# Design review: a nanobody against cytidine deaminase

The target was cytidine deaminase, an enzyme that removes an amino group from cytidine. The binder was a nanobody, a single antibody domain that grips mainly through three loops, CDR1 to CDR3. Every pose and every outcome below was computed by a structure prediction model, not measured, and real binding may differ.

Target sequence: MAIDLIRSAIEASQNAYVPYSHFPIGAAVKAKDGQIYQGCNIENASFGLTNCGERTAIFKAISEGQRDLEEIAIYGETQEPISPCGACRQVMAEFFEPTAQVTLAAKDGRTAKMTVGDLLPYSFLDLK

Starting design: QVQLVEYGGGSVQAGGYLRLSCVASGSISSLFLMGWYRQAPGKERELVASIISDGSTYYADSVKGRFTISRDNAKNTVYLQMNSLKPEDTAVYYCAAAEHYHLANMYWGQGTQVTVSS

Modelled complex:
Amino acid sequence: MAIDLIRSAIEASQNAYVPYSHFPIGAAVKAKDGQIYQGCNIENASFGLTNCGERTAIFKAISEGQRDLEEIAIYGETQEPISPCGACRQVMAEFFEPTAQVTLAAKDGRTAKMTVGDLLPYSFLDLK
Amino acid sequence: QVQLVEYGGGSVQAGGYLRLSCVASGSISSLFLMGWYRQAPGKERELVASIISDGSTYYADSVKGRFTISRDNAKNTVYLQMNSLKPEDTAVYYCAAAEHYHLANMYWGQGTQVTVSS
Repeated sequence: MAIDLIRSAIEASQNAYVPYSHFPIGAAVKAKDGQIYQGCNIENASFGLTNCGERTAIFKAISEGQRDLEEIAIYGETQEPISPCGACRQVMAEFFEPTAQVTLAAKDGRTAKMTVGDLLPYSFLDLK
Repeated sequence: QVQLVEYGGGSVQAGGYLRLSCVASGSISSLFLMGWYRQAPGKERELVASIISDGSTYYADSVKGRFTISRDNAKNTVYLQMNSLKPEDTAVYYCAAAEHYHLANMYWGQGTQVTVSS
């Protein structure tokens, strides 16, 4: 199950549009109904308009009508797994339960596993 | 807040060399990406070389084999060794850094002029 999601994230990274960093990131989101949504980073000449691979995958799933997201895998070709940025963590907190599984994958099969709650334990949602 | 200061720009004749350095101060954590961009008059800013935290590098085709990027993570410093310089390398060179692969929070230096005369 998790290995299939990582492979999907790796596949997604091959489509990355990264002329400014040349650093591809891929992500794959699994919904409760078993559907998988891929995303990759899509850079822009206006760097603030760049969209991370994980956000691309999440927004694709939501735009297709999904509301119950269970798991996300994120792949970058690095020695160690890299954590999502703060913006991406906040987007995850909006759409995933805190217990949802996050797998960060690097090259050579290295992974780190955590939950969405581990990434953003004091989210804006907790301030209500 | 991160500030980037470039050193080492100047004028040289074609075939010469220069070494740029860029020091980051106020670093909140390890910087993921550091790199050099350049902008010639009338042209868009373009990536010259970058290096990420695991030592992986990228070079623009126009500089491959001539330029070498390196970093010293303990000093938050990135270097660009520029060999076999050509007049086409004339530009303002900007140091850049990002804390994550998401580029929206890119930090920029003020730039240093490199001029290569024939």

Residues are numbered sequentially along each chain as shown. In its modelled pose, the starting design sat on a surface built mostly from target loops: P19 to F23 on one side, T78 to C85 on another, with F47 on a nearby helix. In CDR1, F32 lay against target F23 and I82. In CDR2, I52 touched F23, D54 hydrogen-bonded to the backbone of Q79, and Y58 engaged H22. CDR3 filled the middle: H100 and H102 met C85, Y101 reached I25 and hydrogen-bonded to E54, and L103 and M106 rested on F47. Framework residues Y37 and W108 supported the edge, at Y20 and F47.

Each design below changed the incumbent, the best design so far, and replaced it only if predicted to be better.

## D54→L

Predicted effect of D54→L on target engagement: reduced relative to the incumbent, which stayed in place. D54, in CDR2, had used its side chain to hydrogen-bond to the backbone of target Q79 while resting against that residue. The model could not place L54 with confidence, so its new contacts are unknown. A likely reason is polarity: leucine is close to aspartate in size but cannot form that hydrogen bond.

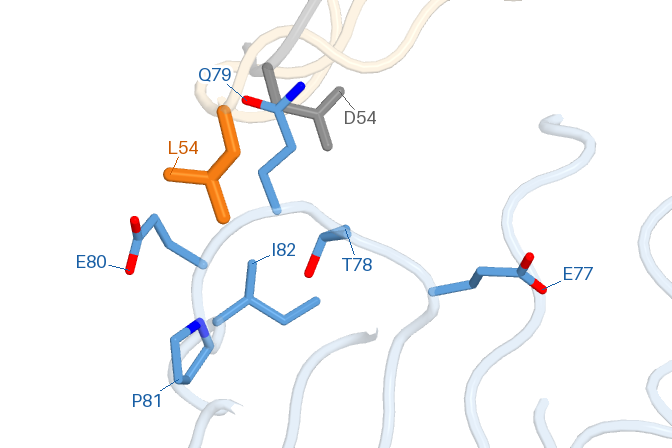
Close-up of D54→L near target residues T78, Q79 and E80, with the old side chain in gray, the new one in orange and the target's residues in blue. Throughout, dashed lines are the polar contacts of just the one model drawn; the description keeps to bonds found in a majority of the models.

## H102→E with M106→H

The modelled grip of the H102→E, M106→H design on the target tightened, and it became the incumbent. Both positions are in CDR3. H102 had touched target C52 and C85; E102 kept C85 and gained a salt bridge with R55. M106 had rested on F47, and H106 still did. The attraction between a negative glutamate and a positive arginine plausibly helped, but the changes came together, so neither can be given the credit alone.

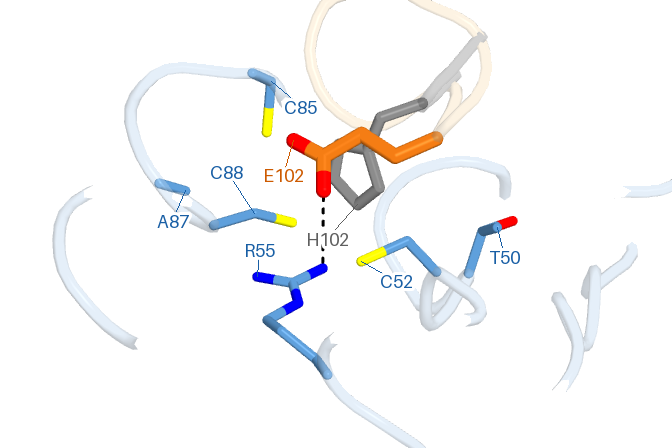
Close-up of H102→E with target residues C52, R55 and C85.

## Y101→F with L103→I

Put simply, Y101→F with L103→I was predicted to make this binder hold the target less tightly, and the incumbent stayed. Y101, in the middle of CDR3, had touched target F23, I25 and I82 and hydrogen-bonded to E54. Phenylalanine keeps the ring but lacks the hydroxyl needed for that bond. L103 had sat against E43 and F47, and isoleucine is a similarly greasy side chain with a different shape. Neither new residue was placed confidently, so the cause stayed open.

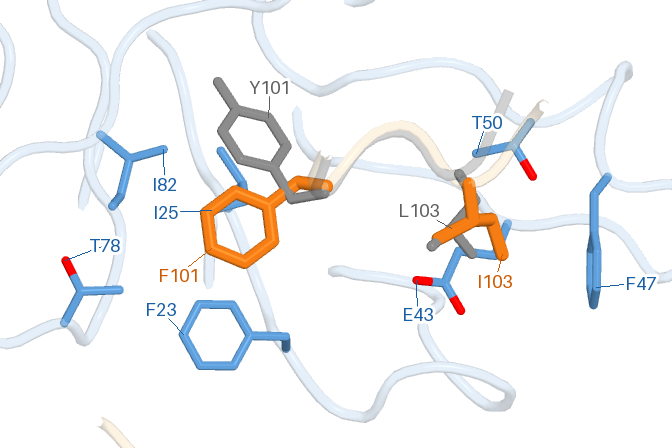
Close-up of Y101→F and L103→I among target residues F23, I25, E43, F47 and I82.

## L33→Y with L103→I

Target engagement for L33→Y with L103→I was predicted to be reduced relative to the incumbent, which was kept. On paper the contacts grew. L33, in CDR1, had only grazed target S21, whereas Y33 rested on it and hydrogen-bonded to the backbone of Y20. I103 held E43 and F47 and added S21 and T50. Binder residues L47 and A104 also picked up Y20 and G48. These contacts do not explain the poorer result; a longer list of touches is not always a better fit.

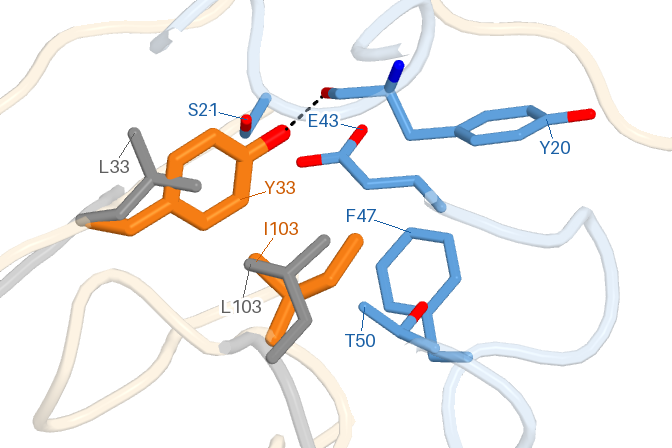
Close-up of L33→Y and L103→I with target residues Y20, S21, E43, F47 and T50.

## D54→E with L103→Y

The predicted grip of the D54→E, L103→Y design loosened by a large margin, so the incumbent stayed. At the CDR2 position, D54 had hydrogen-bonded to the backbone of target Q79. Glutamate carries the same charge on a longer side chain. In CDR3, L103 had rested on E43 and F47, and tyrosine brought a bulkier ring with a polar hydroxyl. Neither replacement had a reliable position in the model. Size may have counted against both, but the pair cannot be separated.

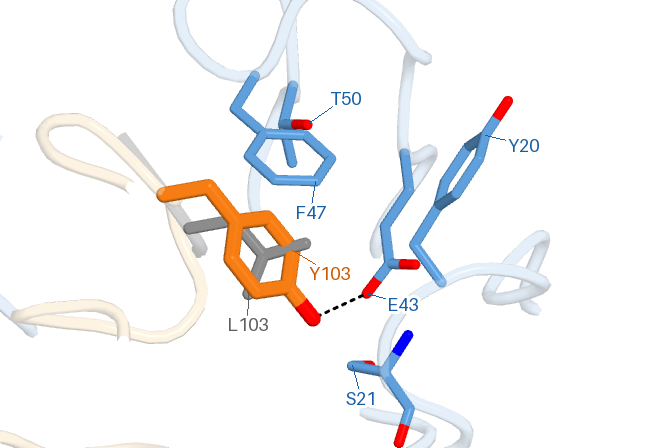
Close-up of L103→Y with target residues S21, E43, F47 and T50.

## H100→S with H106→W

Put simply, H100→S with H106→W was expected to make this binder hold on less tightly, and it was not carried forward. H100, in CDR3, had hydrogen-bonded to the backbone of target S83 and C85 and rested on P84 and C85. S100 made only slight contact with C85. W106 still lay against F47, as H106 had, while F32 lost its contact with I82. Serine is probably too small to replace histidine here, though the tryptophan may have contributed too.

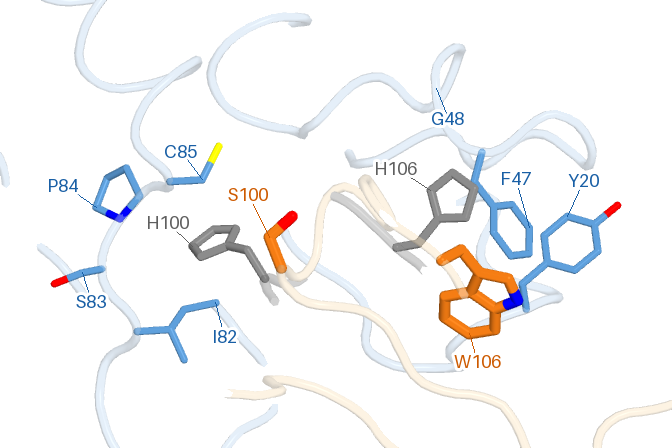
Close-up of H100→S and H106→W with target residues F47, S83, P84 and C85.

## L103→A

Predicted effect of L103→A on target engagement: reduced relative to the incumbent, which held its place. This change stood alone, so the drop belongs to position 103. The leucine had pressed against target E43 and F47 from CDR3. Alanine is also nonpolar but much smaller, and the model gave it no trustworthy placement. The simplest inference is that too little side chain remained to cover F47.

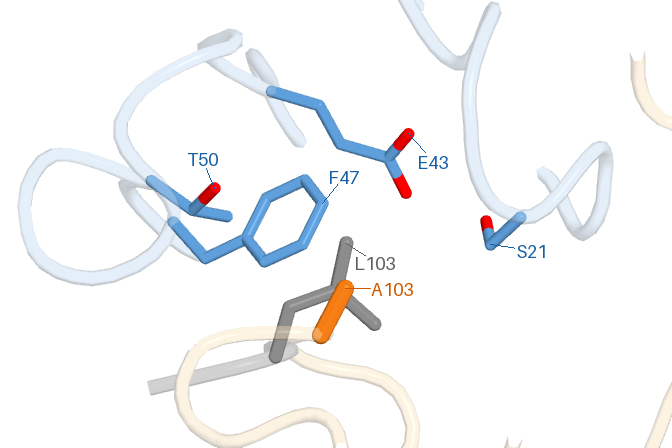
Close-up of L103→A with target residues S21, E43, F47 and T50.

## S50→D with D54→P

The modelled grip of the S50→D, D54→P design loosened greatly, and the incumbent remained. Both residues are in CDR2. S50 had made only marginal contact with target S21, and aspartate put a negative charge there. D54 had hydrogen-bonded to the backbone of Q79; proline's side chain cannot do so. The new residues' positions were uncertain. Loss of the polar group at 54 is a reasonable suspect, but the charge at 50 may have mattered as well.

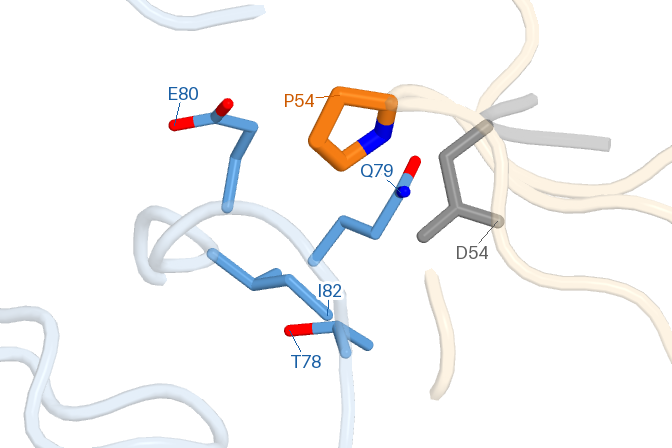
Close-up of D54→P with target residues T78, Q79 and E80.

## F32→Y with S50→D

Put simply, F32→Y with S50→D was predicted to make this binder hold the target less tightly, so the incumbent was retained. F32, in CDR1, had lain against target F23 and I82, both hydrophobic. Tyrosine keeps the ring and adds a polar hydroxyl. S50, in CDR2, had little contact with S21, and aspartate added charge. The model settled on no dependable position for either. Added polarity beside greasy neighbours may have hurt, but the two effects cannot be told apart.

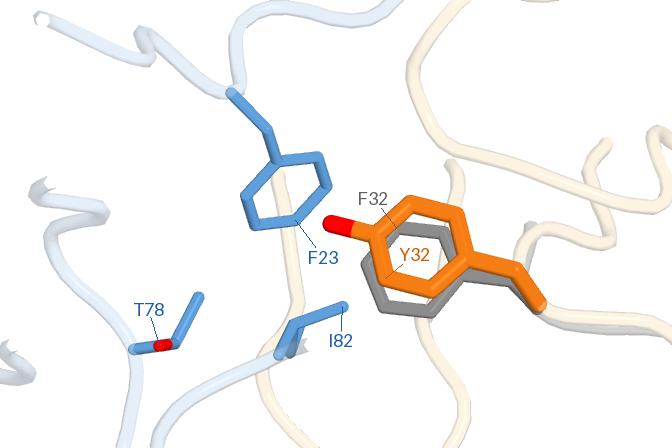
Close-up of F32→Y with target residues F23, T78 and I82.

## L33→T with Y101→L

Engagement of the target by the L33→T, Y101→L design was predicted to be reduced relative to the incumbent, which stayed. L33, in CDR1, had lightly touched target S21; threonine is smaller and more polar. Y101, in CDR3, had touched F23, I25 and I82 and hydrogen-bonded to E54, a bond leucine cannot make. With both new side chains poorly resolved, the model did not show which change carried the cost.

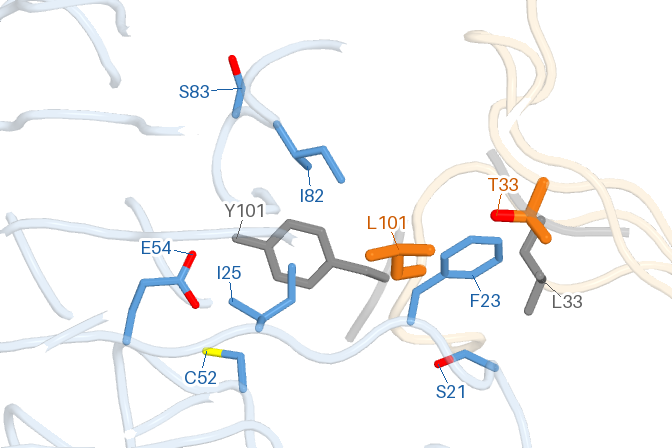
Close-up of L33→T and Y101→L with target residues S21, F23, I25, E54 and I82.

## D54→S

The predicted grip of the D54→S design loosened, and the incumbent was kept. Here CDR2 position 54 was tested alone. D54 had hydrogen-bonded to the backbone of target Q79 and rested on that residue, while S54 held no lasting contact with the target. Serine is polar and can hydrogen-bond, so polarity by itself seemed not to be enough. Its shorter, uncharged side chain probably failed to replace what aspartate provided.

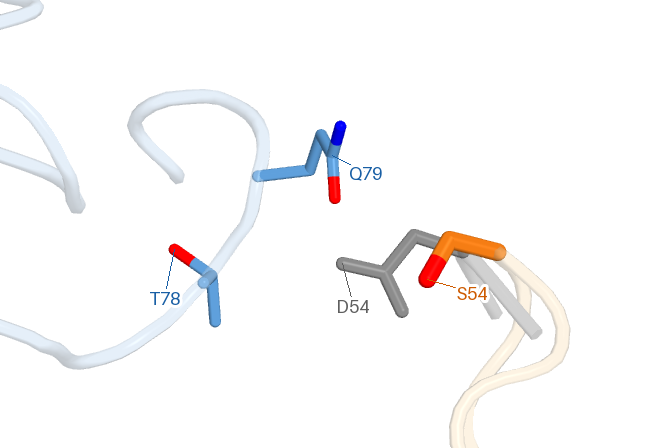
Close-up of D54→S with target residues T78 and Q79.

## A104→Y

Put simply, A104→Y was predicted to make this binder hold on less tightly, and it was set aside. A104, in CDR3, had brushed target F47 and G48. Y104 only grazed F47 and no longer met G48, so a much larger side chain brought no extra contact. Bulk is the likely problem: a residue beside the surface may have little room to grow.

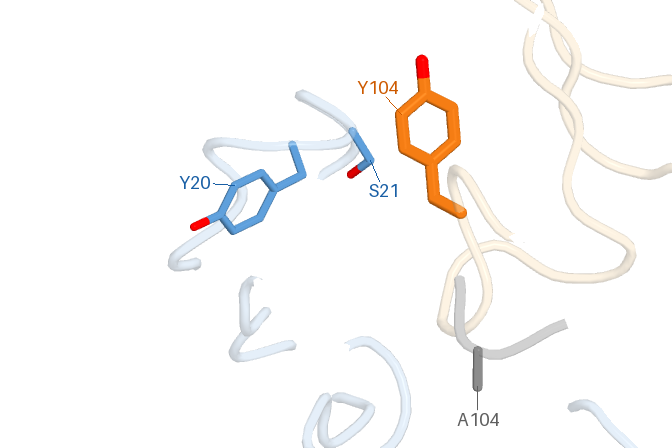
Close-up of A104→Y near target residues Y20 and S21, with the old binder laid onto the new pose.

## S50→P with Y58→L

Predicted effect of S50→P with Y58→L on target engagement: reduced relative to the incumbent, which remained. Both changes fell in CDR2. S50 had only skimmed target S21, and proline removed its hydroxyl. Y58 had rested on H22, and leucine replaced its aromatic ring with a smaller greasy group. Neither was placed with any certainty. Losing the ring opposite H22 may have cost something, but S50→P could equally have contributed.

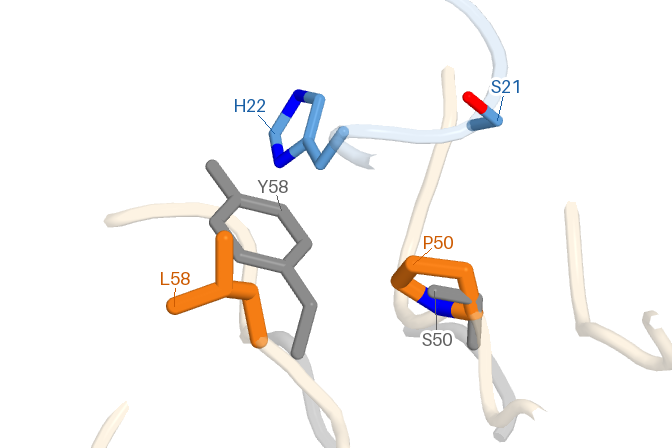
Close-up of S50→P and Y58→L with target residues S21 and H22.

## Y101→L with L103→F

The modelled grip of the Y101→L, L103→F design tightened, and it became the incumbent. In CDR3, L101 kept target F23 and I25 but gave up I82 and the hydrogen bond to E54. F103 kept E43 and F47 and added S21 and T50. Elsewhere, D54 gained contact with E80, and S56 gained F23 and a hydrogen bond to the backbone of Q79. H100 lost its bond to the C85 backbone, and E102 lost its salt bridge with R55. The larger aromatic ring at 103 may have outweighed these losses, but the changes were not tested apart.

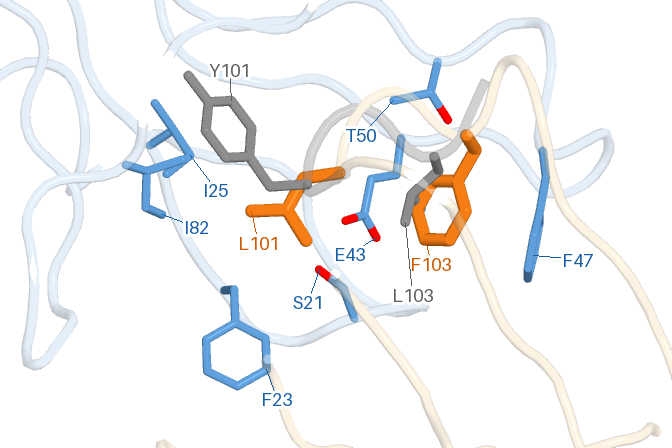
Close-up of Y101→L and L103→F with target residues S21, F23, I25, E43, F47 and T50.

## F103→Y

Put simply, F103→Y was predicted to make this binder hold the target less tightly, so the incumbent stayed. Tyrosine is phenylalanine plus a hydroxyl, which makes this a narrow test. F103 had touched target S21, E43, F47 and T50; Y103 kept only F47. Nearby, Y37 lost F47 and L47 lost S21. The inference is that the added polar group did not fit where the plain ring had.

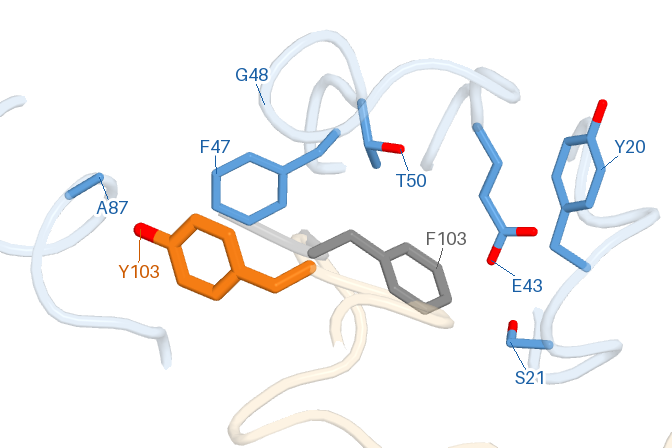
Close-up of F103→Y with target residues S21, E43, F47 and T50.

## Y58→Q with H100→V

Target engagement for Y58→Q with H100→V was predicted to be far lower than the incumbent's, and the incumbent was kept. In CDR2, Q58 still met target H22 and added F23. In CDR3, H100 had hydrogen-bonded to the S83 backbone and touched P84 and C85; V100 kept only C85. E102 gained C52 and a hydrogen bond from its own backbone to T50, while Y37, L47 and F103 each lost a contact. Valine's inability to form the side-chain hydrogen bond probably hurt, but the glutamine may share the blame.

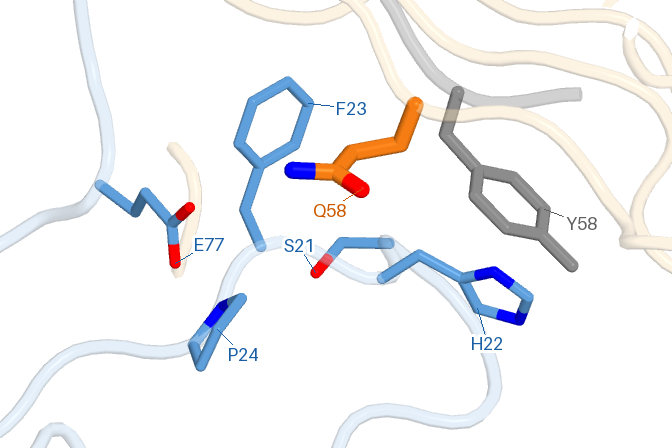
Close-up of Y58→Q with target residues S21, H22 and F23.

## I52→F with F103→S

The predicted grip of the I52→F, F103→S design loosened severely, and the incumbent stayed. I52, in CDR2, had rested on target F23 and T78, where phenylalanine is bulkier. F103, in CDR3, had covered S21, E43, F47 and T50, and serine is small and polar. The model was unsure of both new positions. Losing the large hydrophobic ring at 103 is a plausible cause, with the change at 52 unresolved.

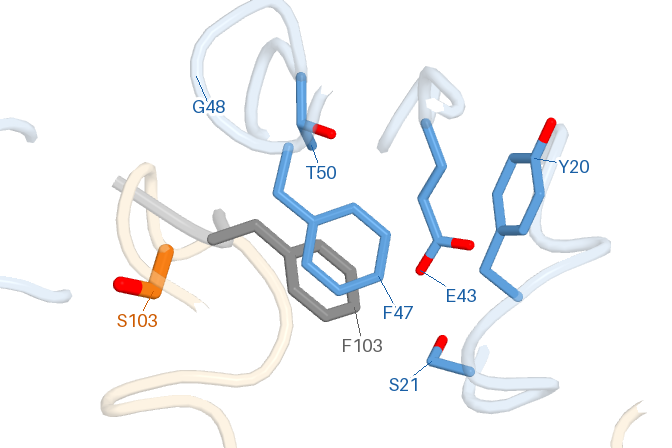
Close-up of F103→S with target residues S21, E43, F47 and T50.

## Y59→Q

Put simply, Y59→Q was predicted to make this binder hold the target more tightly, and it became the incumbent. Position 59 lies at the end of CDR2, and neither the tyrosine nor the glutamine kept a stable contact with the target. The one noted gain was elsewhere, where L33 came to rest on target S21. That does not explain the improvement, and any benefit from Q59 would have to be indirect.

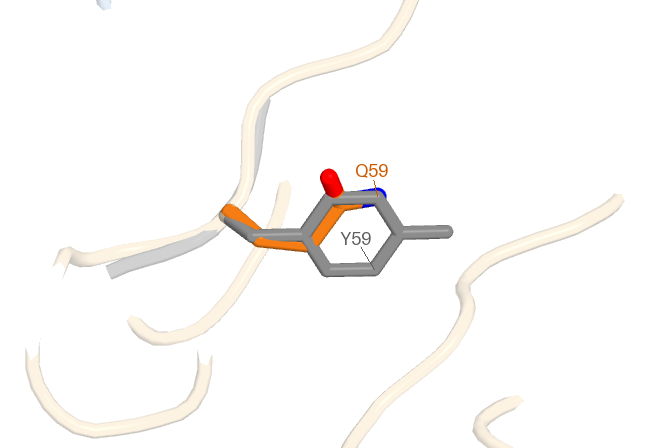
Close-up of Y59→Q, with no target residue close enough to be drawn.

## The overall best

The Y59→Q design finished as the overall best. It combined H102→E, M106→H, Y101→L, L103→F and Y59→Q, and was predicted to be far better than the starting design, with moderate confidence in its interface.

Final design: QVQLVEYGGGSVQAGGYLRLSCVASGSISSLFLMGWYRQAPGKERELVASIISDGSTYQADSVKGRFTISRDNAKNTVYLQMNSLKPEDTAVYYCAAAEHLEFANHYWGQGTQVTVSS

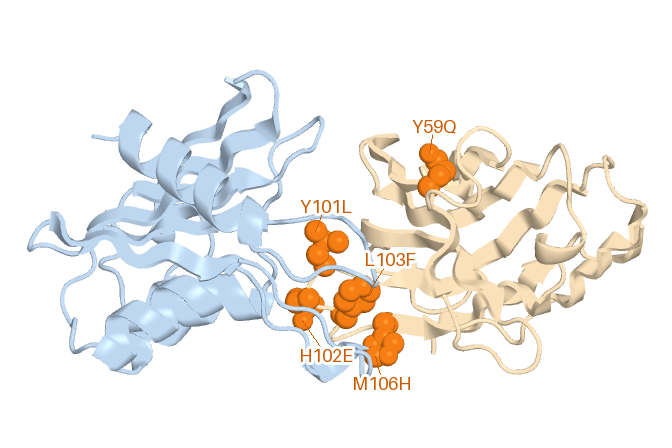
The whole final complex, with the target in pale blue, the binder in pale orange and the side chains that differ from the start as orange spheres.

## What this target wants from a binder

The predictions favored a broad hydrophobic contact from CDR3, framed by a few precise polar ones. Position 103 was central. It favored a large, nonpolar side chain against target F47, E43, S21 and T50, and phenylalanine was the best seen, although it arrived with Y101→L. Alanine and tyrosine each did worse alone, so small side chains and an added hydroxyl are best avoided there.

Position 54 favored aspartate, hydrogen-bonded to the backbone of Q79 and, in the final model, E80. Leucine and serine each did worse alone, and glutamate and proline did much worse in pairs.

Other lessons are softer because changes came together. Histidine at 100, bonded to the S83 backbone, outlasted serine and valine. Tyrosine at 58, against H22, outlasted leucine and glutamine. Serine at 50 outlasted aspartate and proline, and phenylalanine at 32 outlasted tyrosine. Position 104 favored a small residue, since tyrosine alone did worse.

At 101, leucine was part of one poorer design and one better one, so its value seems to depend on its neighbours. E102 and H106 arrived together, and the glutamate's salt bridge with R55 is absent from the final model, so that contact is a weak basis for further design. Y59→Q is worth keeping on prediction alone, with its cause unknown.